Target, a hemerythrin-like metal-binding protein from Ruminiclostridium: MAAIQWRDSYMIGIKEIDDQHKQLFDAVDKLFAACSQGKGKEEVGNTLKFLEEYTKVHFTDEQQLHIKFNYPERLNHRNVHDNFLKNFEKLKQEFDEKGAGVLFVSTVNKLFVDWLIKHIGSMDKAFATYVKEQQK

Starting design, an 82-residue minibinder: SEDDQIESLAAWARENPALIAGFVRQEIKMIRRSRDPRFREERGRQLARVLIYFGRYNPRLMRRLAREAGDLAPEAYRRIDQ

The site lay mainly on two helical stretches of the target, Phe32 to Gln37 and Val102 to Asp114, together with nearby loop residues and the N-terminus. It offered nonpolar side chains such as Phe32, Val102, Leu103 and Val105, interspersed with polar ones such as Ser36, Ser106 and Asn109. Three binder helices faced this surface. Nothing was tested at the bench: all structures and effects on binding came from a model. Each design was built on and compared with the best so far, called the reference.

The Q26A swap, in the binder's second helix, was predicted to bind more weakly. Gln26 had rested against the target's loop residue Gly38, whereas alanine only grazed Gly38 and Cys35. Glycine has no side chain to meet a partner halfway, so the binder probably needed the longer reach. Contacts along its first helix also shifted, with Leu9 losing the target's Val105 and Asn109.

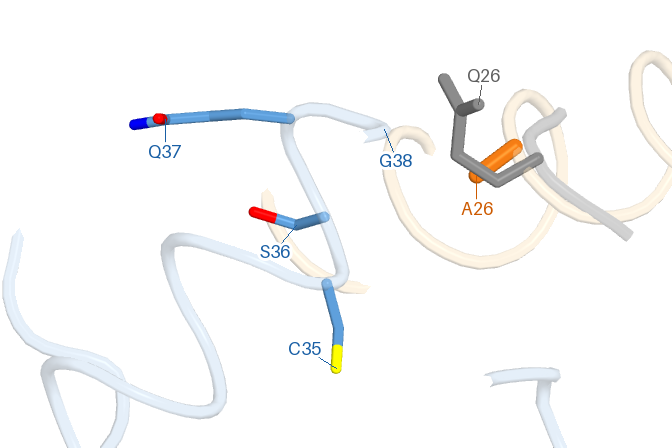
Q26A beside target Cys35, Ser36, Gln37 and Gly38, with the old side chain gray, the new one orange and target residues blue. Only one of the repeated predictions is pictured each time, with dashes for its possible hydrogen bonds; a bond that most other predictions lack is treated as absent in the text.

L19V, in the same helix, came out behind in the prediction. Leu19 had packed against the target's Ala3 and Ser36, and its backbone had hydrogen-bonded to Ser36. Valine kept only Ala3. Being shorter and branched close to the backbone, it apparently could not bridge the target's N-terminus and helix.

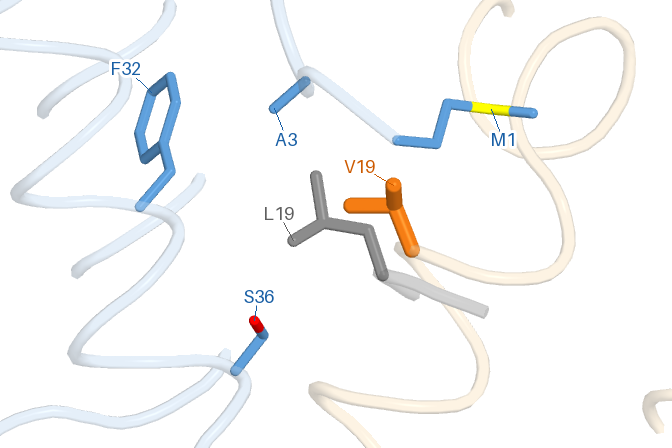
L19V with target Met1, Ala3, Phe32 and Ser36.

With L9T, in the first helix, the design was far less likely to bind, by the model. Leu9 had lain across the target's Val105, Ser106 and Asn109, and the threonine variant could not be placed reliably on the target. A smaller, partly polar side chain was presumably a poor cover for that stretch of helix.

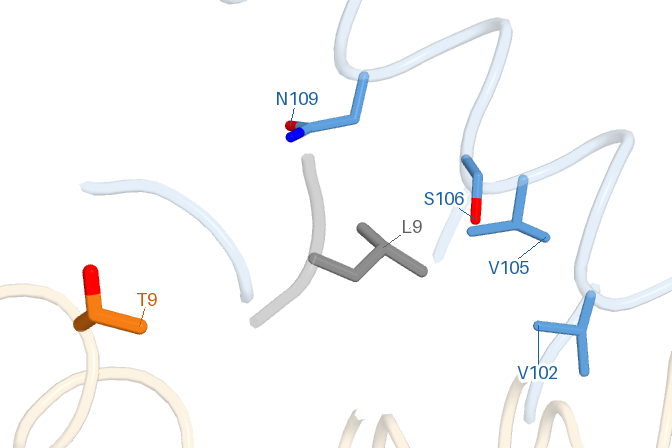
L9T, overlaid on the earlier design's pose, with target Val102, Val105, Ser106 and Asn109.

Q46I, in the third helix, was predicted to bind more tightly. Both glutamine and isoleucine packed against the target's Leu103, so the partner stayed the same while the chemistry changed. A hydrocarbon side chain plausibly suited leucine better than an amide, which is costly to shield from water. This design became the reference.

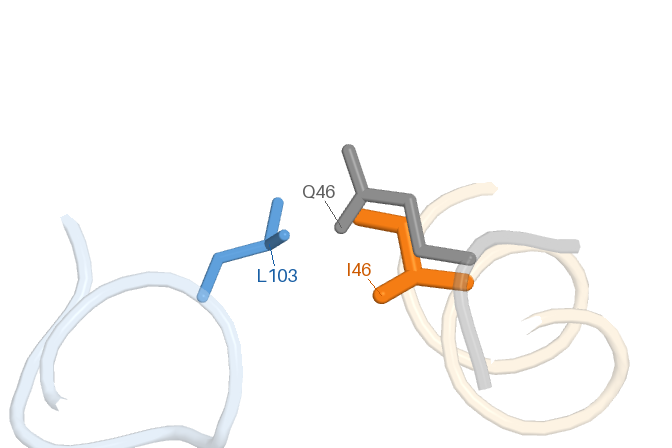
Q46I next to target Leu103.

The modelled interface deteriorated with M30F. The binder's Met30, in the second helix, had brushed the target's Lys98, Ala100 and Gly101, while phenylalanine brushed only Lys98. A rigid ring may have followed this loop less easily than flexible methionine, though such faint contacts explained little.

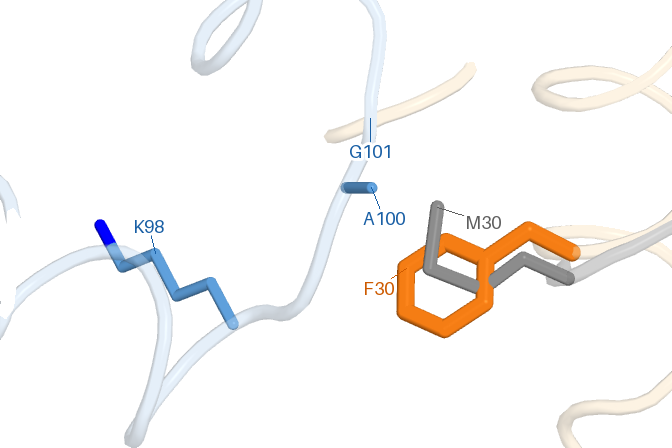
M30F near target Lys98, Ala100 and Gly101.

F23M was predicted to bind far worse. From the binder's second helix, Phe23 had packed against the target's Phe32, Cys35, Ser36 and Val105, spanning both helices of the site. With methionine, the model found no dependable arrangement of the complex. Hydrophobicity alone seemed insufficient here, and the ring's flat shape probably mattered.

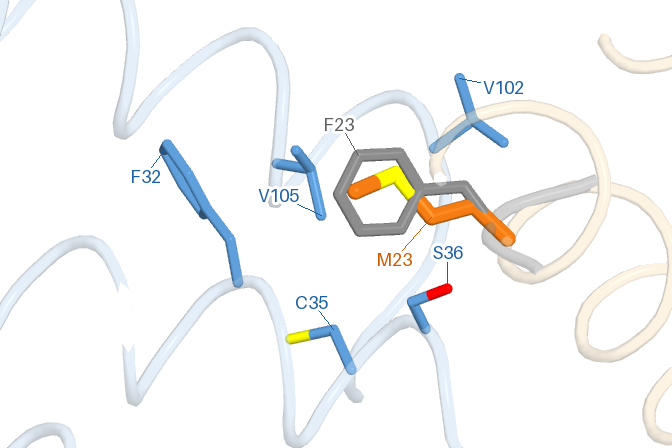
F23M among target Phe32, Cys35, Ser36, Val102 and Val105.

E2G, at the start of the first helix, fell far behind in the prediction. Glu2 had packed against the target's Leu103, whereas glycine made no lasting contact, and the binder's Phe54 also lost the target's Val102. Glutamate's carbon stem can cover a nonpolar neighbour despite its charged tip. Glycine removed that cover and may also have frayed the helix.

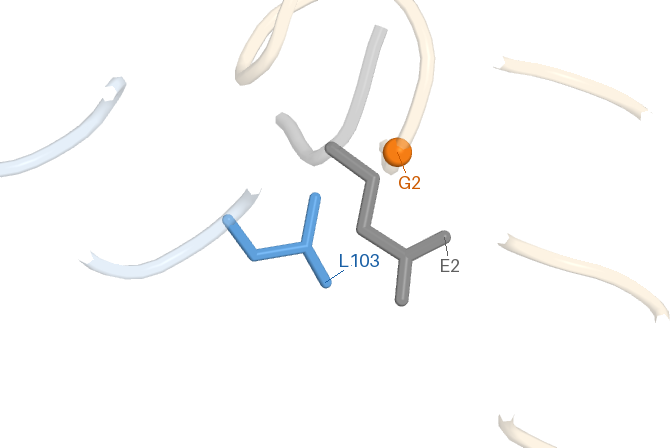
E2G beside target Leu103.

E42Y, in the third helix, left predicted binding about the same. Glu42 had only skimmed the target's Lys98, and tyrosine skimmed Lys98 and Leu103, while the binder's Phe54 lost its contact with Val102. Neither the charge nor the ring appeared to count for much at this rim position, and the swap was not kept.

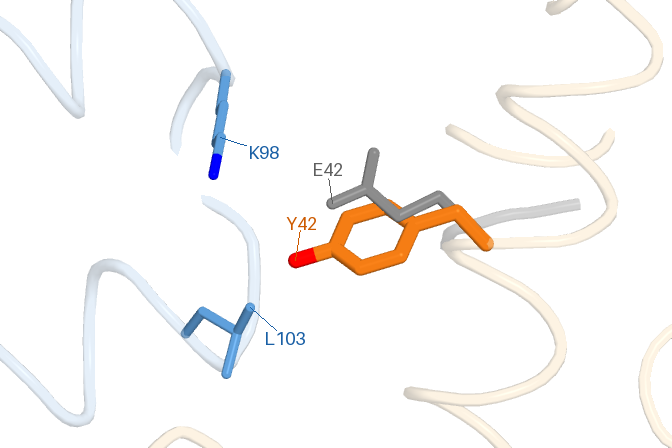
E42Y near target Lys98 and Leu103.

Q5Y and L9W together made the design much less likely to bind, by the model. In the reference, Gln5 had hydrogen-bonded to the target's Thr107 and, through its own backbone, to Ser106, while Leu9 covered Val105, Ser106 and Asn109. The variant had no trustworthy pose. Two large rings a helical turn apart may have crowded the target, but their effects could not be separated.

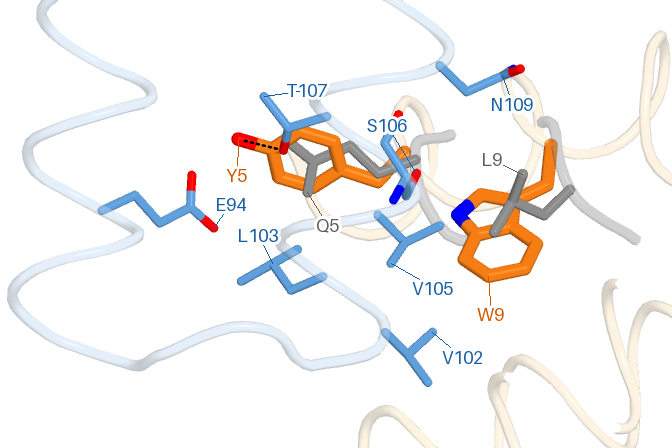
Q5Y and L9W with target Glu94, Val102, Leu103, Val105, Ser106, Thr107 and Asn109.

W12R, in the first helix, was predicted to bind more weakly. Trp12 had packed against the target's Ala3, Phe32 and Asn109. Arginine made only glancing contact with Ala3, Ile4, Asn109 and Val113, and the binder's Phe54 lost Val102. In this setting, the swap seemed to give up a broad packing surface without earning hydrogen bonds in return.

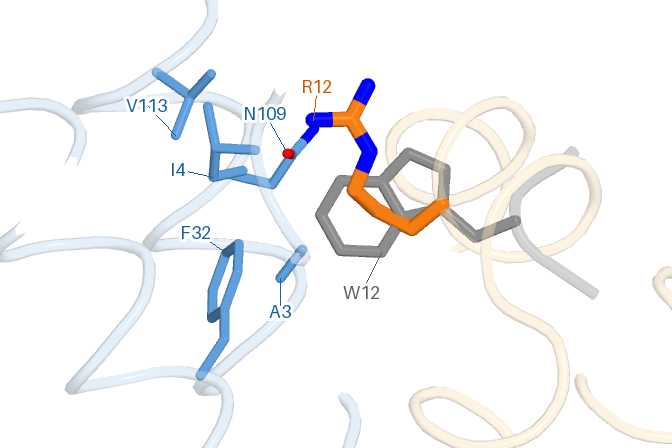
W12R with target Ala3, Ile4, Phe32, Asn109 and Val113.

The modelled interface improved greatly with Q5A. The binder's Gln5 had formed hydrogen bonds with the target's Ser106 and Thr107, and alanine simply packed against Ser106. The gain came despite the loss of those bonds and of the contact between the binder's Trp12 and target Asn109. A small, helix-favoring residue may have let the two helices sit together more comfortably. This design became the reference, carrying Q46I and Q5A.

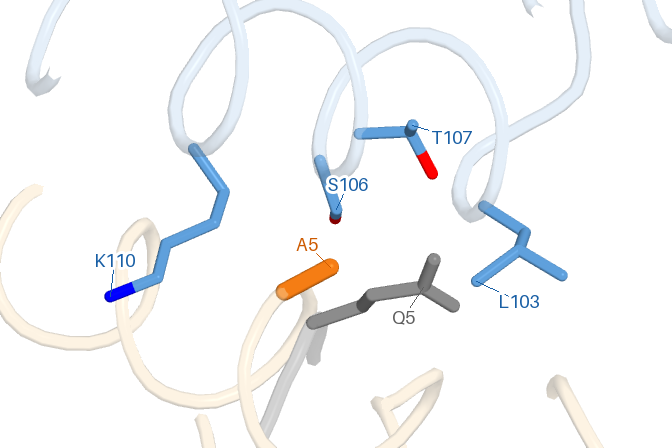
Q5A facing target Leu103, Ser106, Thr107 and Lys110.

F23W came out far behind in the prediction. Tryptophan kept all of Phe23's partners, added packing on the target's Val102, and hydrogen-bonded to the backbones of Phe32 and Val102. Along the binder's first helix, however, Ser8 lost the target's Asn109 and Lys110, and Trp12 lost Ile4. The larger ring may have bought local contacts by levering that helix out of place. Taken with F23M, this suggested a spot closely matched to phenylalanine.

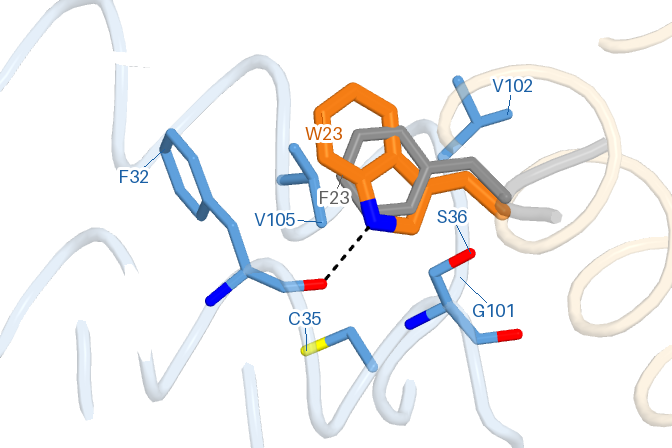
F23W among target Phe32, Cys35, Ser36, Gly101, Val102 and Val105.

L19A was predicted to bind far more weakly. In this reference, Leu19 had packed against the target's Ala3, Phe32 and Ser36 and kept its backbone bond to Ser36. Alanine scarcely reached Ser36. The binder gained hydrogen bonds from Ser8 to target Asp114 and from Trp12 to the Ala3 backbone, but lost packing on Leu103, Lys110 and Val102. As with valine, shortening the side chain seemed to leave a gap.

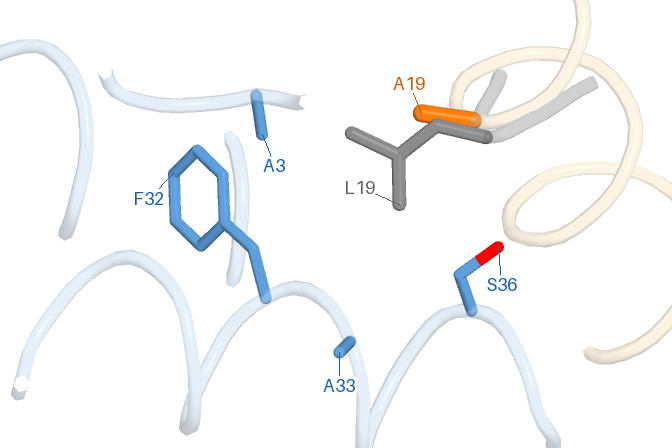
L19A with target Ala3, Phe32, Ala33 and Ser36.

D4A, in the first helix, came out about level in the prediction. Aspartate and alanine both lay just within reach of the target's Lys110, and the binder's Trp12 regained Asn109. Any attraction between Asp4 and the lysine apparently contributed little, and the reference stayed as it was.

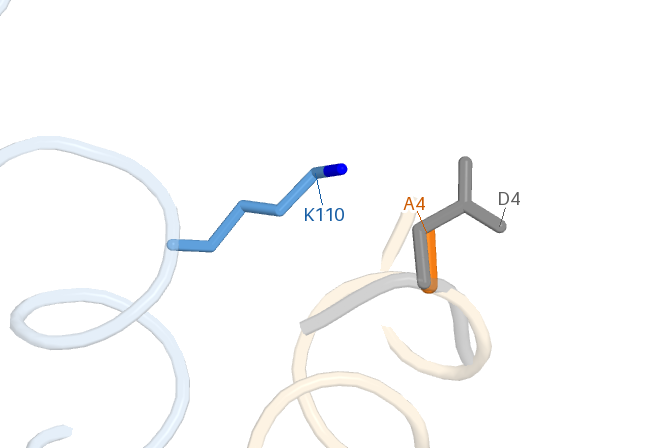
D4A near target Lys110.

With W12I, the design was predicted to bind worse. Trp12 had covered the target's Ala3, Ile4 and Phe32, but isoleucine held only Phe32. Packing on the target's Val102, Leu103 and Val105 also thinned, although the binder's Ser8 gained a bond to the Ser106 backbone. Isoleucine was probably too short to engage the target's N-terminus.

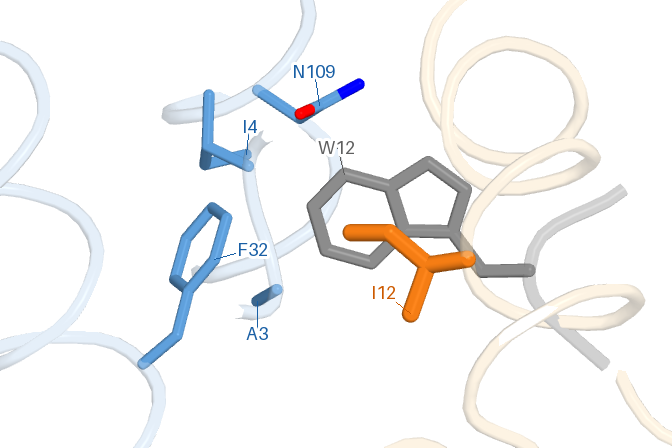
W12I with target Ala3, Ile4, Phe32 and Asn109.

The pair A11V and M30F was less likely to bind, by the model. Binder position 11, in the first helix, had no persistent target contact with either side chain. Phe30 grazed the target's Lys98 and Gly99 in place of Lys98, Ala100 and Gly101, and the binder's Trp12 lost Phe32. The result agreed with M30F alone and left the effect of valine unknown.

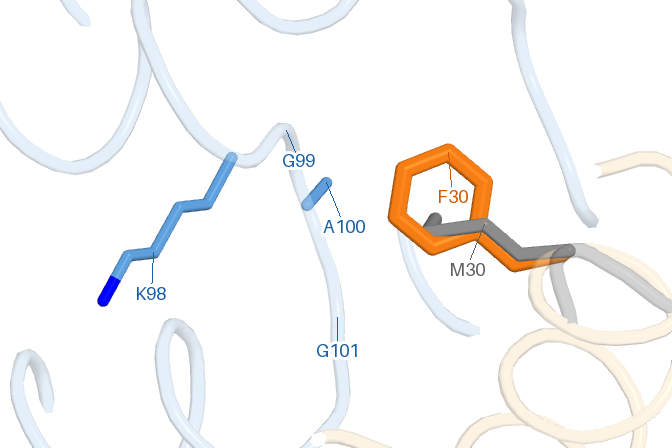
M30F near target Lys98, Gly99, Ala100 and Gly101.

W12R combined with V50A came out ahead in the prediction and became the reference. Arg12 replaced tryptophan's packing on the target's Ala3, Ile4 and Phe32 with hydrogen bonds to the Ala3 backbone and Asn109. In the third helix, Val50 had packed against the target's Val102, which alanine touched only lightly. The binder's Asn16 gained target Met1, while its Ile6 lost Leu103. Arginine had made neither bond in the earlier W12R design, which lacked both Q5A and V50A. The smaller residues may have allowed a fit in which it could reach its partners, but neither swap in this pair could be credited alone.

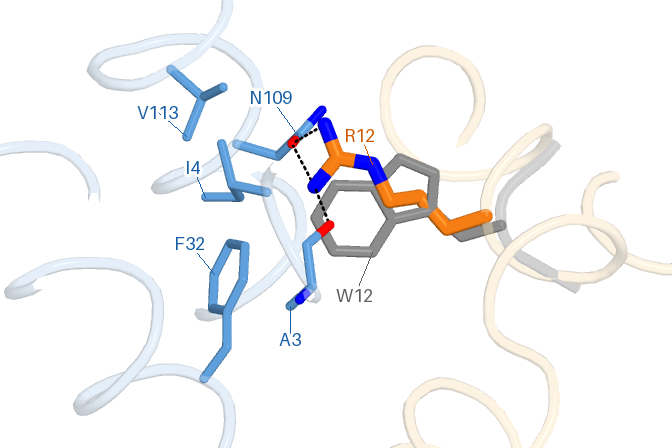
W12R with target Ala3, Ile4, Phe32, Asn109 and Val113.

That design was the best overall. Carrying Q5A, W12R, Q46I and V50A, it was predicted to bind far better than the start, and its interface was modelled with confidence.

Final design: SEDDAIESLAARARENPALIAGFVRQEIKMIRRSRDPRFREERGRILARALIYFGRYNPRLMRRLAREAGDLAPEAYRRIDQ

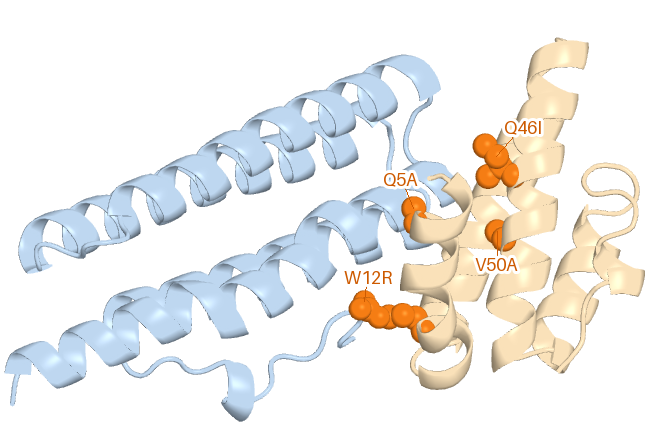
The whole final complex, with the target pale blue, the binder pale orange and side chains that differ from the start as orange spheres.

On this target, the predictions favored a closely fitted nonpolar core on the binder: Phe23 between the target's Phe32 and Val105, Leu19 spanning Ala3 and Ser36, and Leu9 across Val105, Ser106 and Asn109. Around it, they favored small Ala5 against the target's Ser106, nonpolar Ile46 and the side chain of Glu2 against Leu103, and the reach of Gln26 toward Gly38. Binder position 12 seemed to need a long side chain engaging the target's N-terminus, either tryptophan by packing or arginine by hydrogen bonding, with arginine favored only alongside Ala5 and Ala50. Binder positions 4 and 42 tolerated the swaps tried.

The predictions disfavored shrinking binder positions 9, 19 or 26, replacing Phe23 with a flexible or larger side chain, placing large rings at both 5 and 9, and using glycine at 2 or phenylalanine at 30. Extra hydrogen bonds did not reliably improve predicted binding, and the overall fit of the helices appeared to matter more.